# A nanobody against an alpha-L-fucosidase C-terminal domain

This site posed a mixed chemical problem. It offered a strand edge with backbone groups available for hydrogen bonding, a patch of nonpolar side chains, and loops carrying several carboxylates. A binder had to cover the greasy surface without stranding the polar groups around it. The target was an alpha-L-fucosidase C-terminal domain-containing protein from the PVC group, and the binder was a 125-residue nanobody. The structures and outcomes described here are a model's predictions, plausible but untested by experiment.

Target sequence: MGGRPIRSLVNENLAPYCQEDIRFTVKEGNLYAFVLARPTKDIVIKTLATGGLYEDEIARVSMLGSDERIEWNRSAAGLAIKLPQTLPGQRVVGFEIPAQ

Starting nanobody: QVQLVESGGGSVQAGGSLRLSCAASGNTSSILFMGWFRQGPGKEREGVASILVVNGRTYYTDSVKGRFTISQDNAKNTIYLQMNSLKPEDTAMYFCAGLPKTVSLLRDPDDNLYWGRGTQVTVSS

Residues are numbered sequentially along each chain, without an antibody scheme. At the start, the binder's CDR3 paired its backbone with target E20, I22 and F24, while CDR1, CDR2 and the framework gathered around target L53. Each trial altered the template, meaning the best design up to that point.

## 1. P109A

Binder P109, in CDR3, rested against target K46. The predicted interaction gained strength with P109A, and the variant became the template. Alanine kept that contact and also reached target T47, perhaps because removing the proline ring let the loop settle differently.

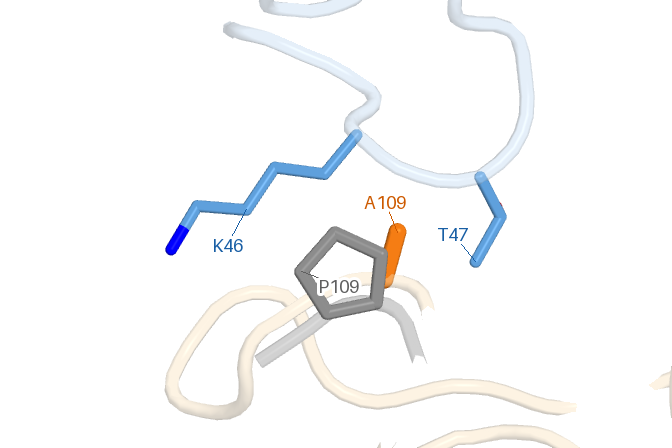
P109A beside target K46 and T47, with the old side chain gray, the new one orange and target residues blue. Here and below, any dashes link polar atoms that lie close in one sampled model; the text goes by what most predictions agree on, which may be fewer bonds.

## 2. G98K

Binder G98, at the base of CDR3, only grazed target L53. When G98K was modeled, the complex was greatly destabilized, and the substitution was dropped. Lysine found no steady partner, and binder V103 lost its packing against target I22. A long side chain here probably disturbed the loop.

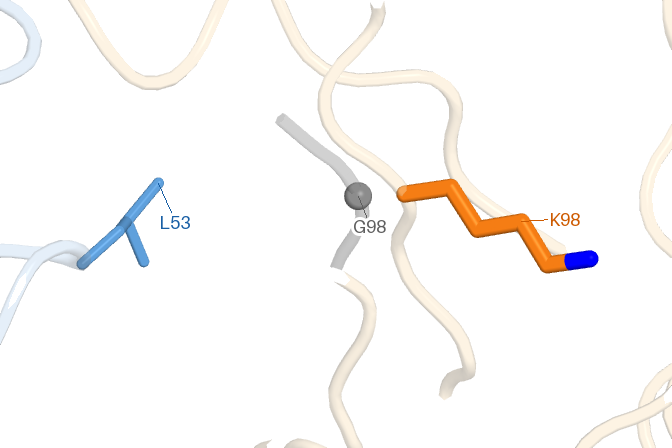
G98K with target L53.

## 3. D108I and L113R

In the binder's CDR3, D108 brushed target K46 and L113 lay against target L53. The predicted binding outcome for D108I with L113R was a large loss, so the template stood. The binder could not be placed with confidence. Arginine beside a nonpolar leucine was a plausible cause, but the substitutions were not separated.

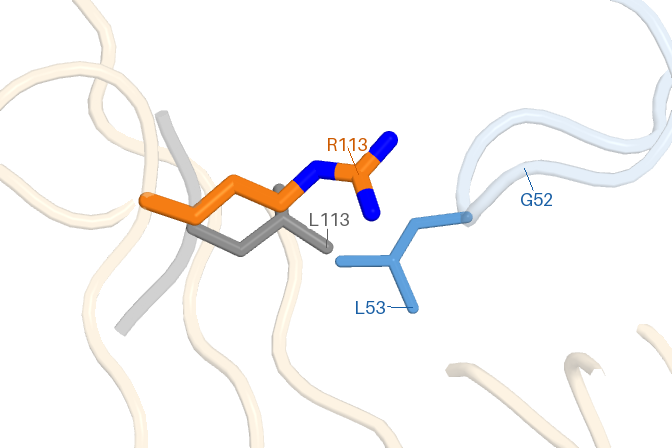
L113R with target G52 and L53.

## 4. L113I

L113I changed only the branching of the binder leucine that touched target L53. The variant was predicted to bind more loosely than the template and was set aside. Isoleucine made no lasting target contact, suggesting that shape mattered here as well as hydrophobicity.

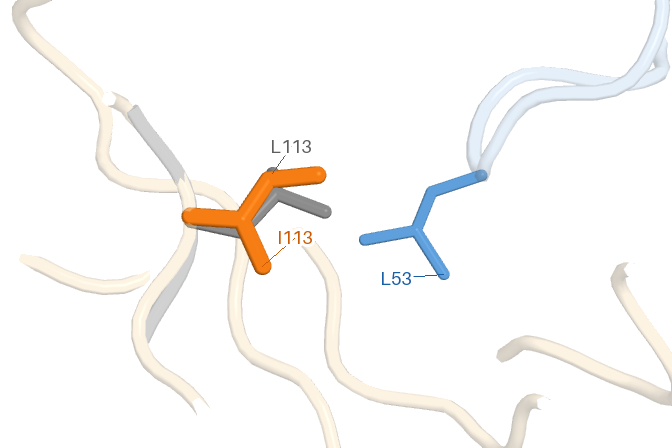
L113I with target L53.

## 5. F33L

Binder F33, in CDR1, covered target L53 and Y54. With F33L, the computed interaction grew stronger, and the substitution was carried forward. Leucine held both contacts, while binder D108 gained a salt bridge to target K46. The smaller side chain may have let the binder seat more comfortably.

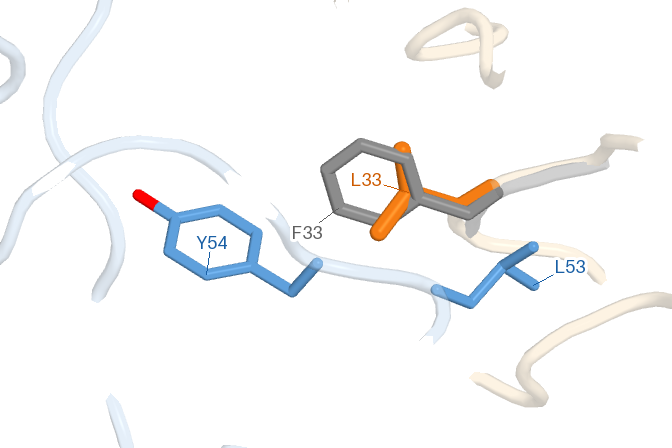
F33L with target L53 and Y54.

## 6. N112Y

Binder N112, in CDR3, sat against target T47. Modeling N112Y destabilized the complex severely, leaving the template unchanged. Tyrosine touched target K46 and T47, and binder S104 gained a hydrogen bond to target D21. However, binder D108 and A109 lost their hold on K46, and binder V103 stopped packing against target I22. The ring probably displaced its neighbors.

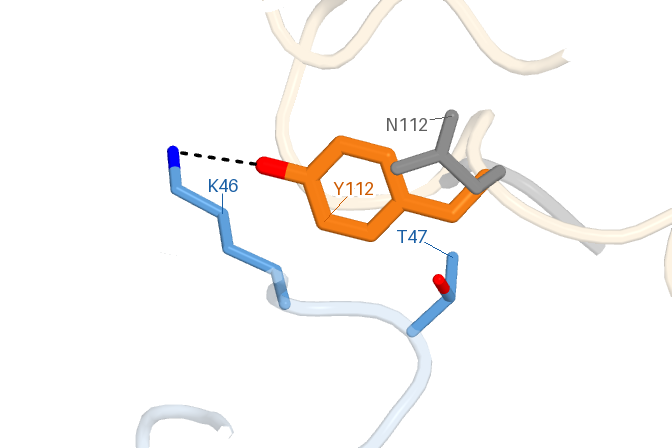
N112Y with target K46 and T47.

## 7. M34L and V103I

Binder M34, in CDR1, scarcely met target L53. Binder V103, in CDR3, paired with the backbone of target I22 and nestled against I22, F24 and T47. Together, M34L and V103I gave a gain in predicted binding, and both entered the template.

Binder I103 kept valine's contacts, while L34 had no steady ones. Binder G47 gained a backbone hydrogen bond to target G51, and binder L105 and L113 picked up packing against target V44 and L53, respectively. Isoleucine may have filled its patch better, but an internal effect of M34L could not be excluded.

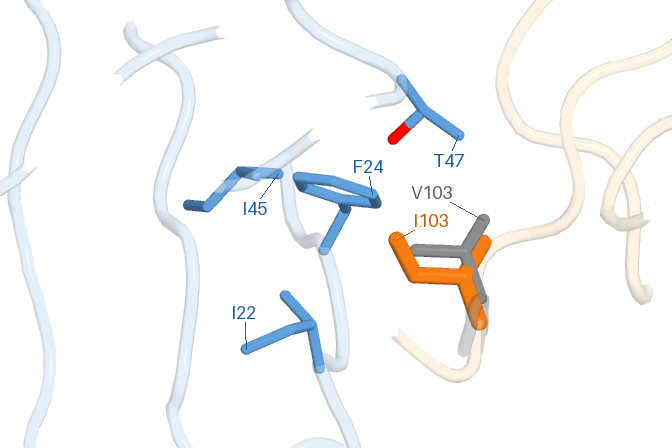
V103I with target I22, F24, I45 and T47.

## 8. L32Y

Binder L32, in CDR1, leaned on target F24. With L32Y, the nanobody was expected to bind far more loosely, so leucine stayed. Tyrosine retained F24 and added target L31, but binder A109 and N112 came off target T47, and binder L113 came off target L53. The extra bulk may have tilted the binder.

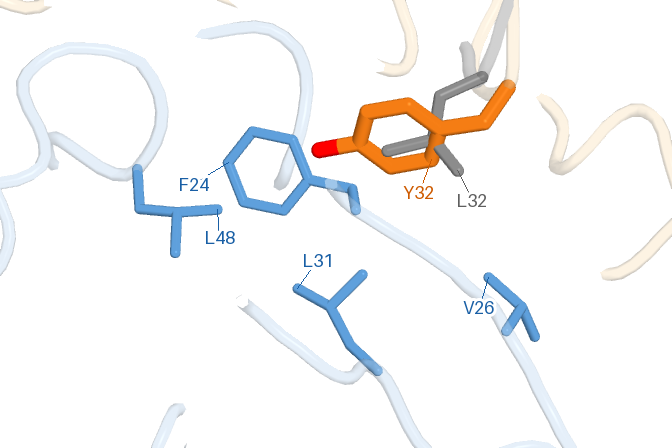
L32Y with target F24, V26, L31 and L48.

## 9. S50K

Binder S50, in CDR2, touched target L53 and hydrogen-bonded to its backbone. The modeled interaction lost much of its strength with S50K, which was discarded. Lysine still touched L53, bonded instead to the backbone of target G52, and formed a salt bridge with target E55. Meanwhile, binder F37, G47 and L105 lost contacts with target G52, G51 and V44, respectively. The new ion pair apparently could not pay for crowding this loop.

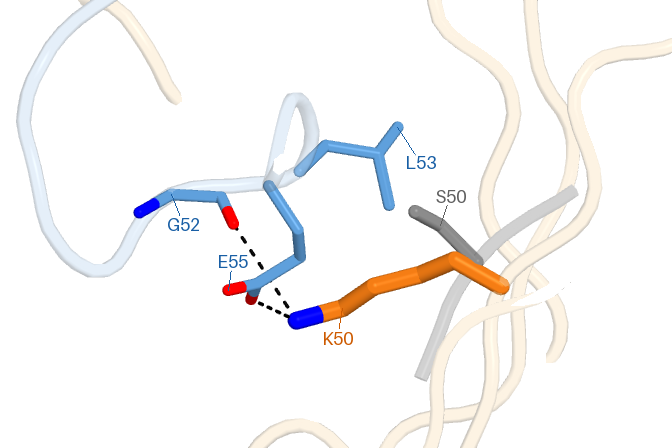
S50K with target G52, L53 and E55.

## 10. Y59R and L105G

Binder Y59, in CDR2, lay across target Y54, E55 and D56. Binder L105, in CDR3, packed against target E20, I22, V44 and I45, with backbone hydrogen bonds to E20 and K46. When Y59R and L105G were modeled, the complex was destabilized, and neither was kept.

Arginine formed a salt bridge with target D56 but left Y54. Glycine made backbone bonds to target E20 and D21 but supplied none of leucine's packing. That lost burial was a likely cost, although the paired substitutions left the blame uncertain.

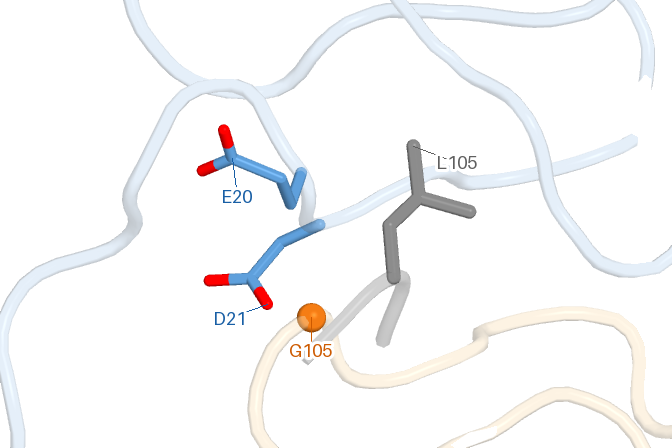
L105G with target E20 and D21, the old binder laid onto the new pose.

## 11. I103L

Binder I103 occupied the patch formed by target I22, F24 and T47. The predicted outcome for I103L was a loss against the template, which kept isoleucine. Leucine had the same partners, though binder L105 slipped off target V44. The contacts explained little, but a beta-branched residue may have better supported the extended backbone.

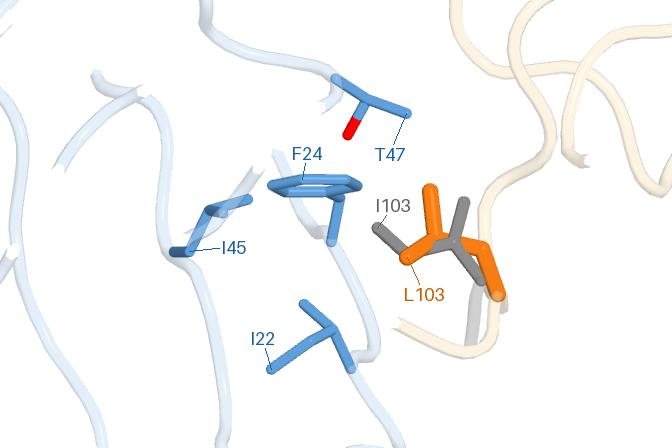
I103L with target I22, F24, I45 and T47.

## 12. L52Y

Binder L52, in CDR2, touched target V26. The L52Y variant was predicted to bind about as before and was not adopted. Tyrosine stayed on V26. Binder V48 gained a backbone hydrogen bond to target E55 while binder L113 left target L53, changes that may have offset each other.

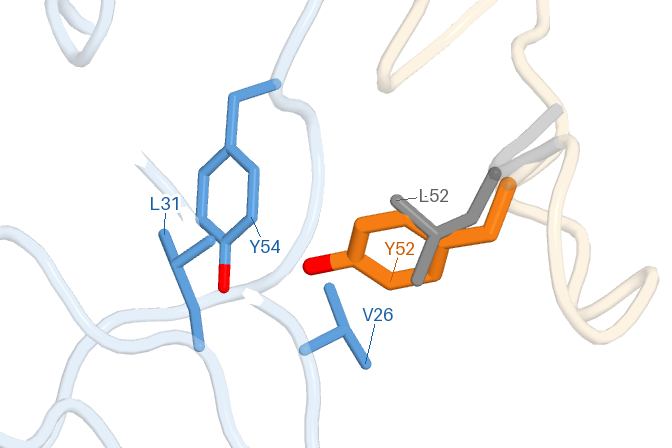
L52Y with target V26, L31 and Y54.

## 13. I103F

I103F put a ring in place of the binder isoleucine that met target I22, F24 and T47. The computed interaction lost strength, and the template remained. Phenylalanine additionally reached target I45, and binder L99 reached target F24. Yet binder L105 lost target V44, and binder A109 and N112 lost target T47. Like leucine, phenylalanine lacked beta branching, and its bulk probably also shifted the loop.

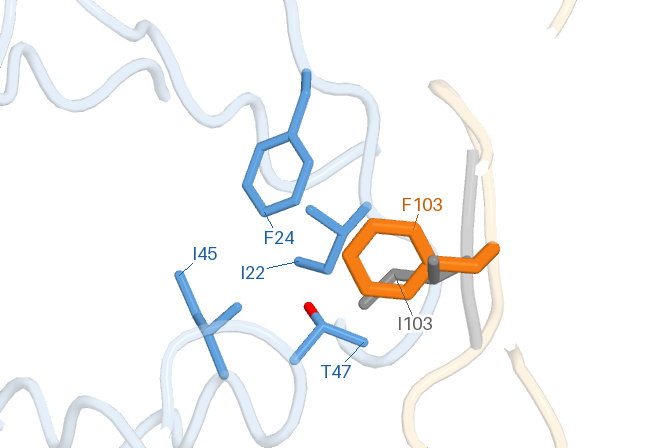
I103F with target I22, F24, I45 and T47.

## 14. G35D

Binder G35, in CDR1, made only glancing contact with target L53. G35D strongly destabilized the modeled complex and was rejected. No reliable binding arrangement emerged, so contacts offered no explanation. There may have been neither room nor water for a carboxylate here.

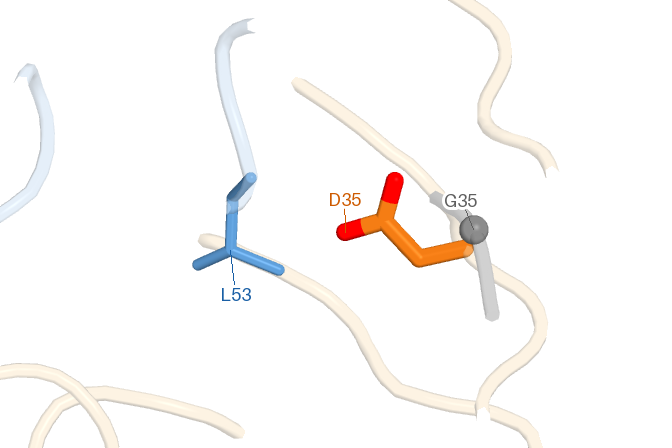
G35D with target L53.

## 15. I103L and L106E

In the binder's CDR3, I103 contacted target I22, F24 and T47, and L106 rested on target E20. Combining I103L with L106E produced a large loss in predicted binding, and both were dropped. Binder L103 kept its position's contacts, while E106 touched target R4 but lay close to the like charge of target E20. Because I103L alone had cost less, glutamate probably added to the damage through repulsion.

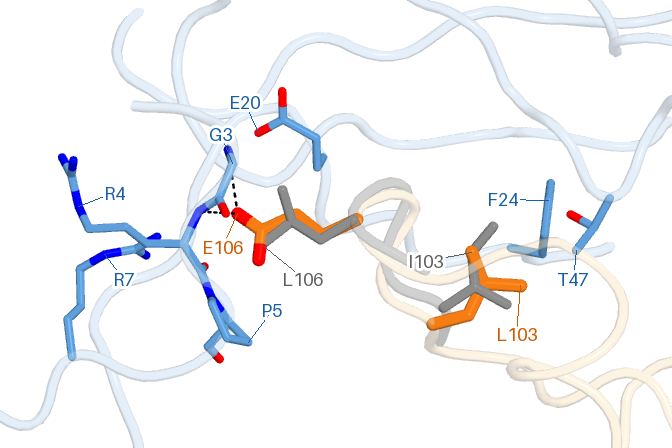
I103L and L106E with target residues including R4, E20, F24 and T47.

## 16. L99F and L105F

In the binder's CDR3, L99 touched target T47, and L105 packed against target E20, I22, V44 and I45. With L99F and L105F, the nanobody was expected to bind more loosely, so both leucines stayed.

Binder F99 spread over target F24, T47, L48 and L53. Binder F105 lay against target C18 and E20, having left the nonpolar patch and traded its backbone bonds for one to target D21. That ring may not have fitted leucine's niche, although its effect was not isolated.

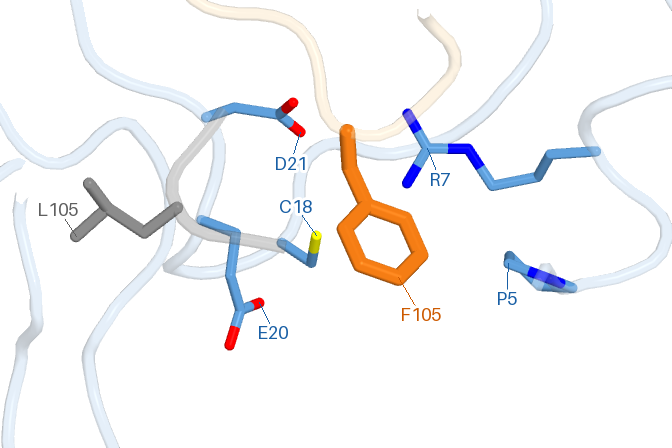
L105F with target P5, R7, C18, E20 and D21, the old binder laid onto the new pose.

## 17. I31L and D108P

Binder I31, in CDR1, had no steady target contact, while binder D108 formed a salt bridge with target K46. With I31L and D108P, the predicted interaction roughly kept its strength, and the template was retained. Neither new residue engaged the target steadily. Binder L32 gained target L31, and binder A109 lost target T47. The salt bridge appeared dispensable, at least in this pairing.

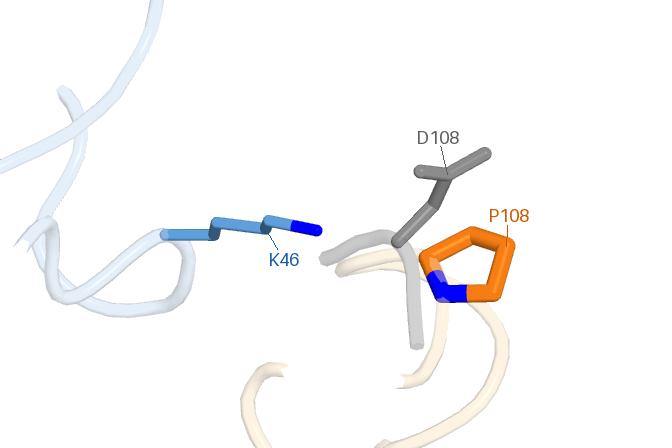
D108P with target K46.

## The resulting design and what the target favored

The best design came from trial 7 and carried F33L, M34L, V103I and P109A. Its interface was modeled with confidence, and its predicted binding was far better than that of the starting nanobody.

Final sequence: QVQLVESGGGSVQAGGSLRLSCAASGNTSSILLLGWFRQGPGKEREGVASILVVNGRTYYTDSVKGRFTISQDNAKNTIYLQMNSLKPEDTAMYFCAGLPKTISLLRDADDNLYWGRGTQVTVSS

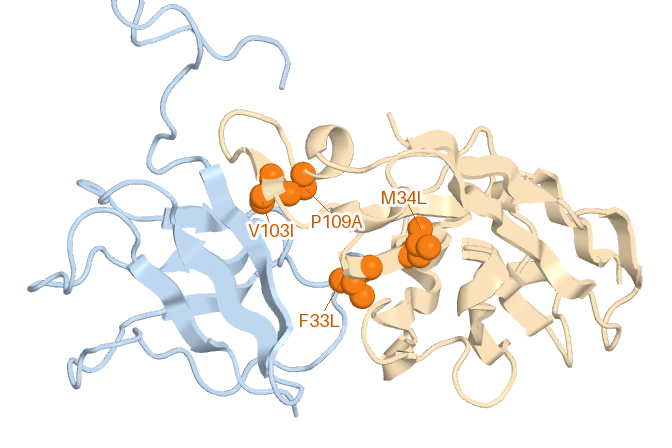
The final complex, with the target pale blue, the binder pale orange and side chains that differ from the start as orange spheres.

The predictions favored a CDR3 whose backbone, at positions 101, 103 and 105, paired with target F24, I22 and E20. Binder position 103 suited a beta-branched aliphatic residue, with isoleucine ahead of leucine and phenylalanine. Leucine at 105 covered target I22, V44 and I45, and compact A109 and N112 fitted against target T47.

Around target L53, the favored binder supplied nonpolar L33, F37 and L113, a small hydrogen-bonding serine at 50, and glycines at 35 and 98. Binder L32 covered target F24, while binder R57 and Y59 met the acidic loop around target D56. Binder position 52 accepted either leucine or tyrosine.

The predictions argued against charged side chains crowded around target L53, an acid beside target E20, and aromatic rings at binder positions 32, 103 and 112. Larger residues often reached new partners while contacts elsewhere fell away, so the favored side chains were those that fitted without dislodging their neighbors.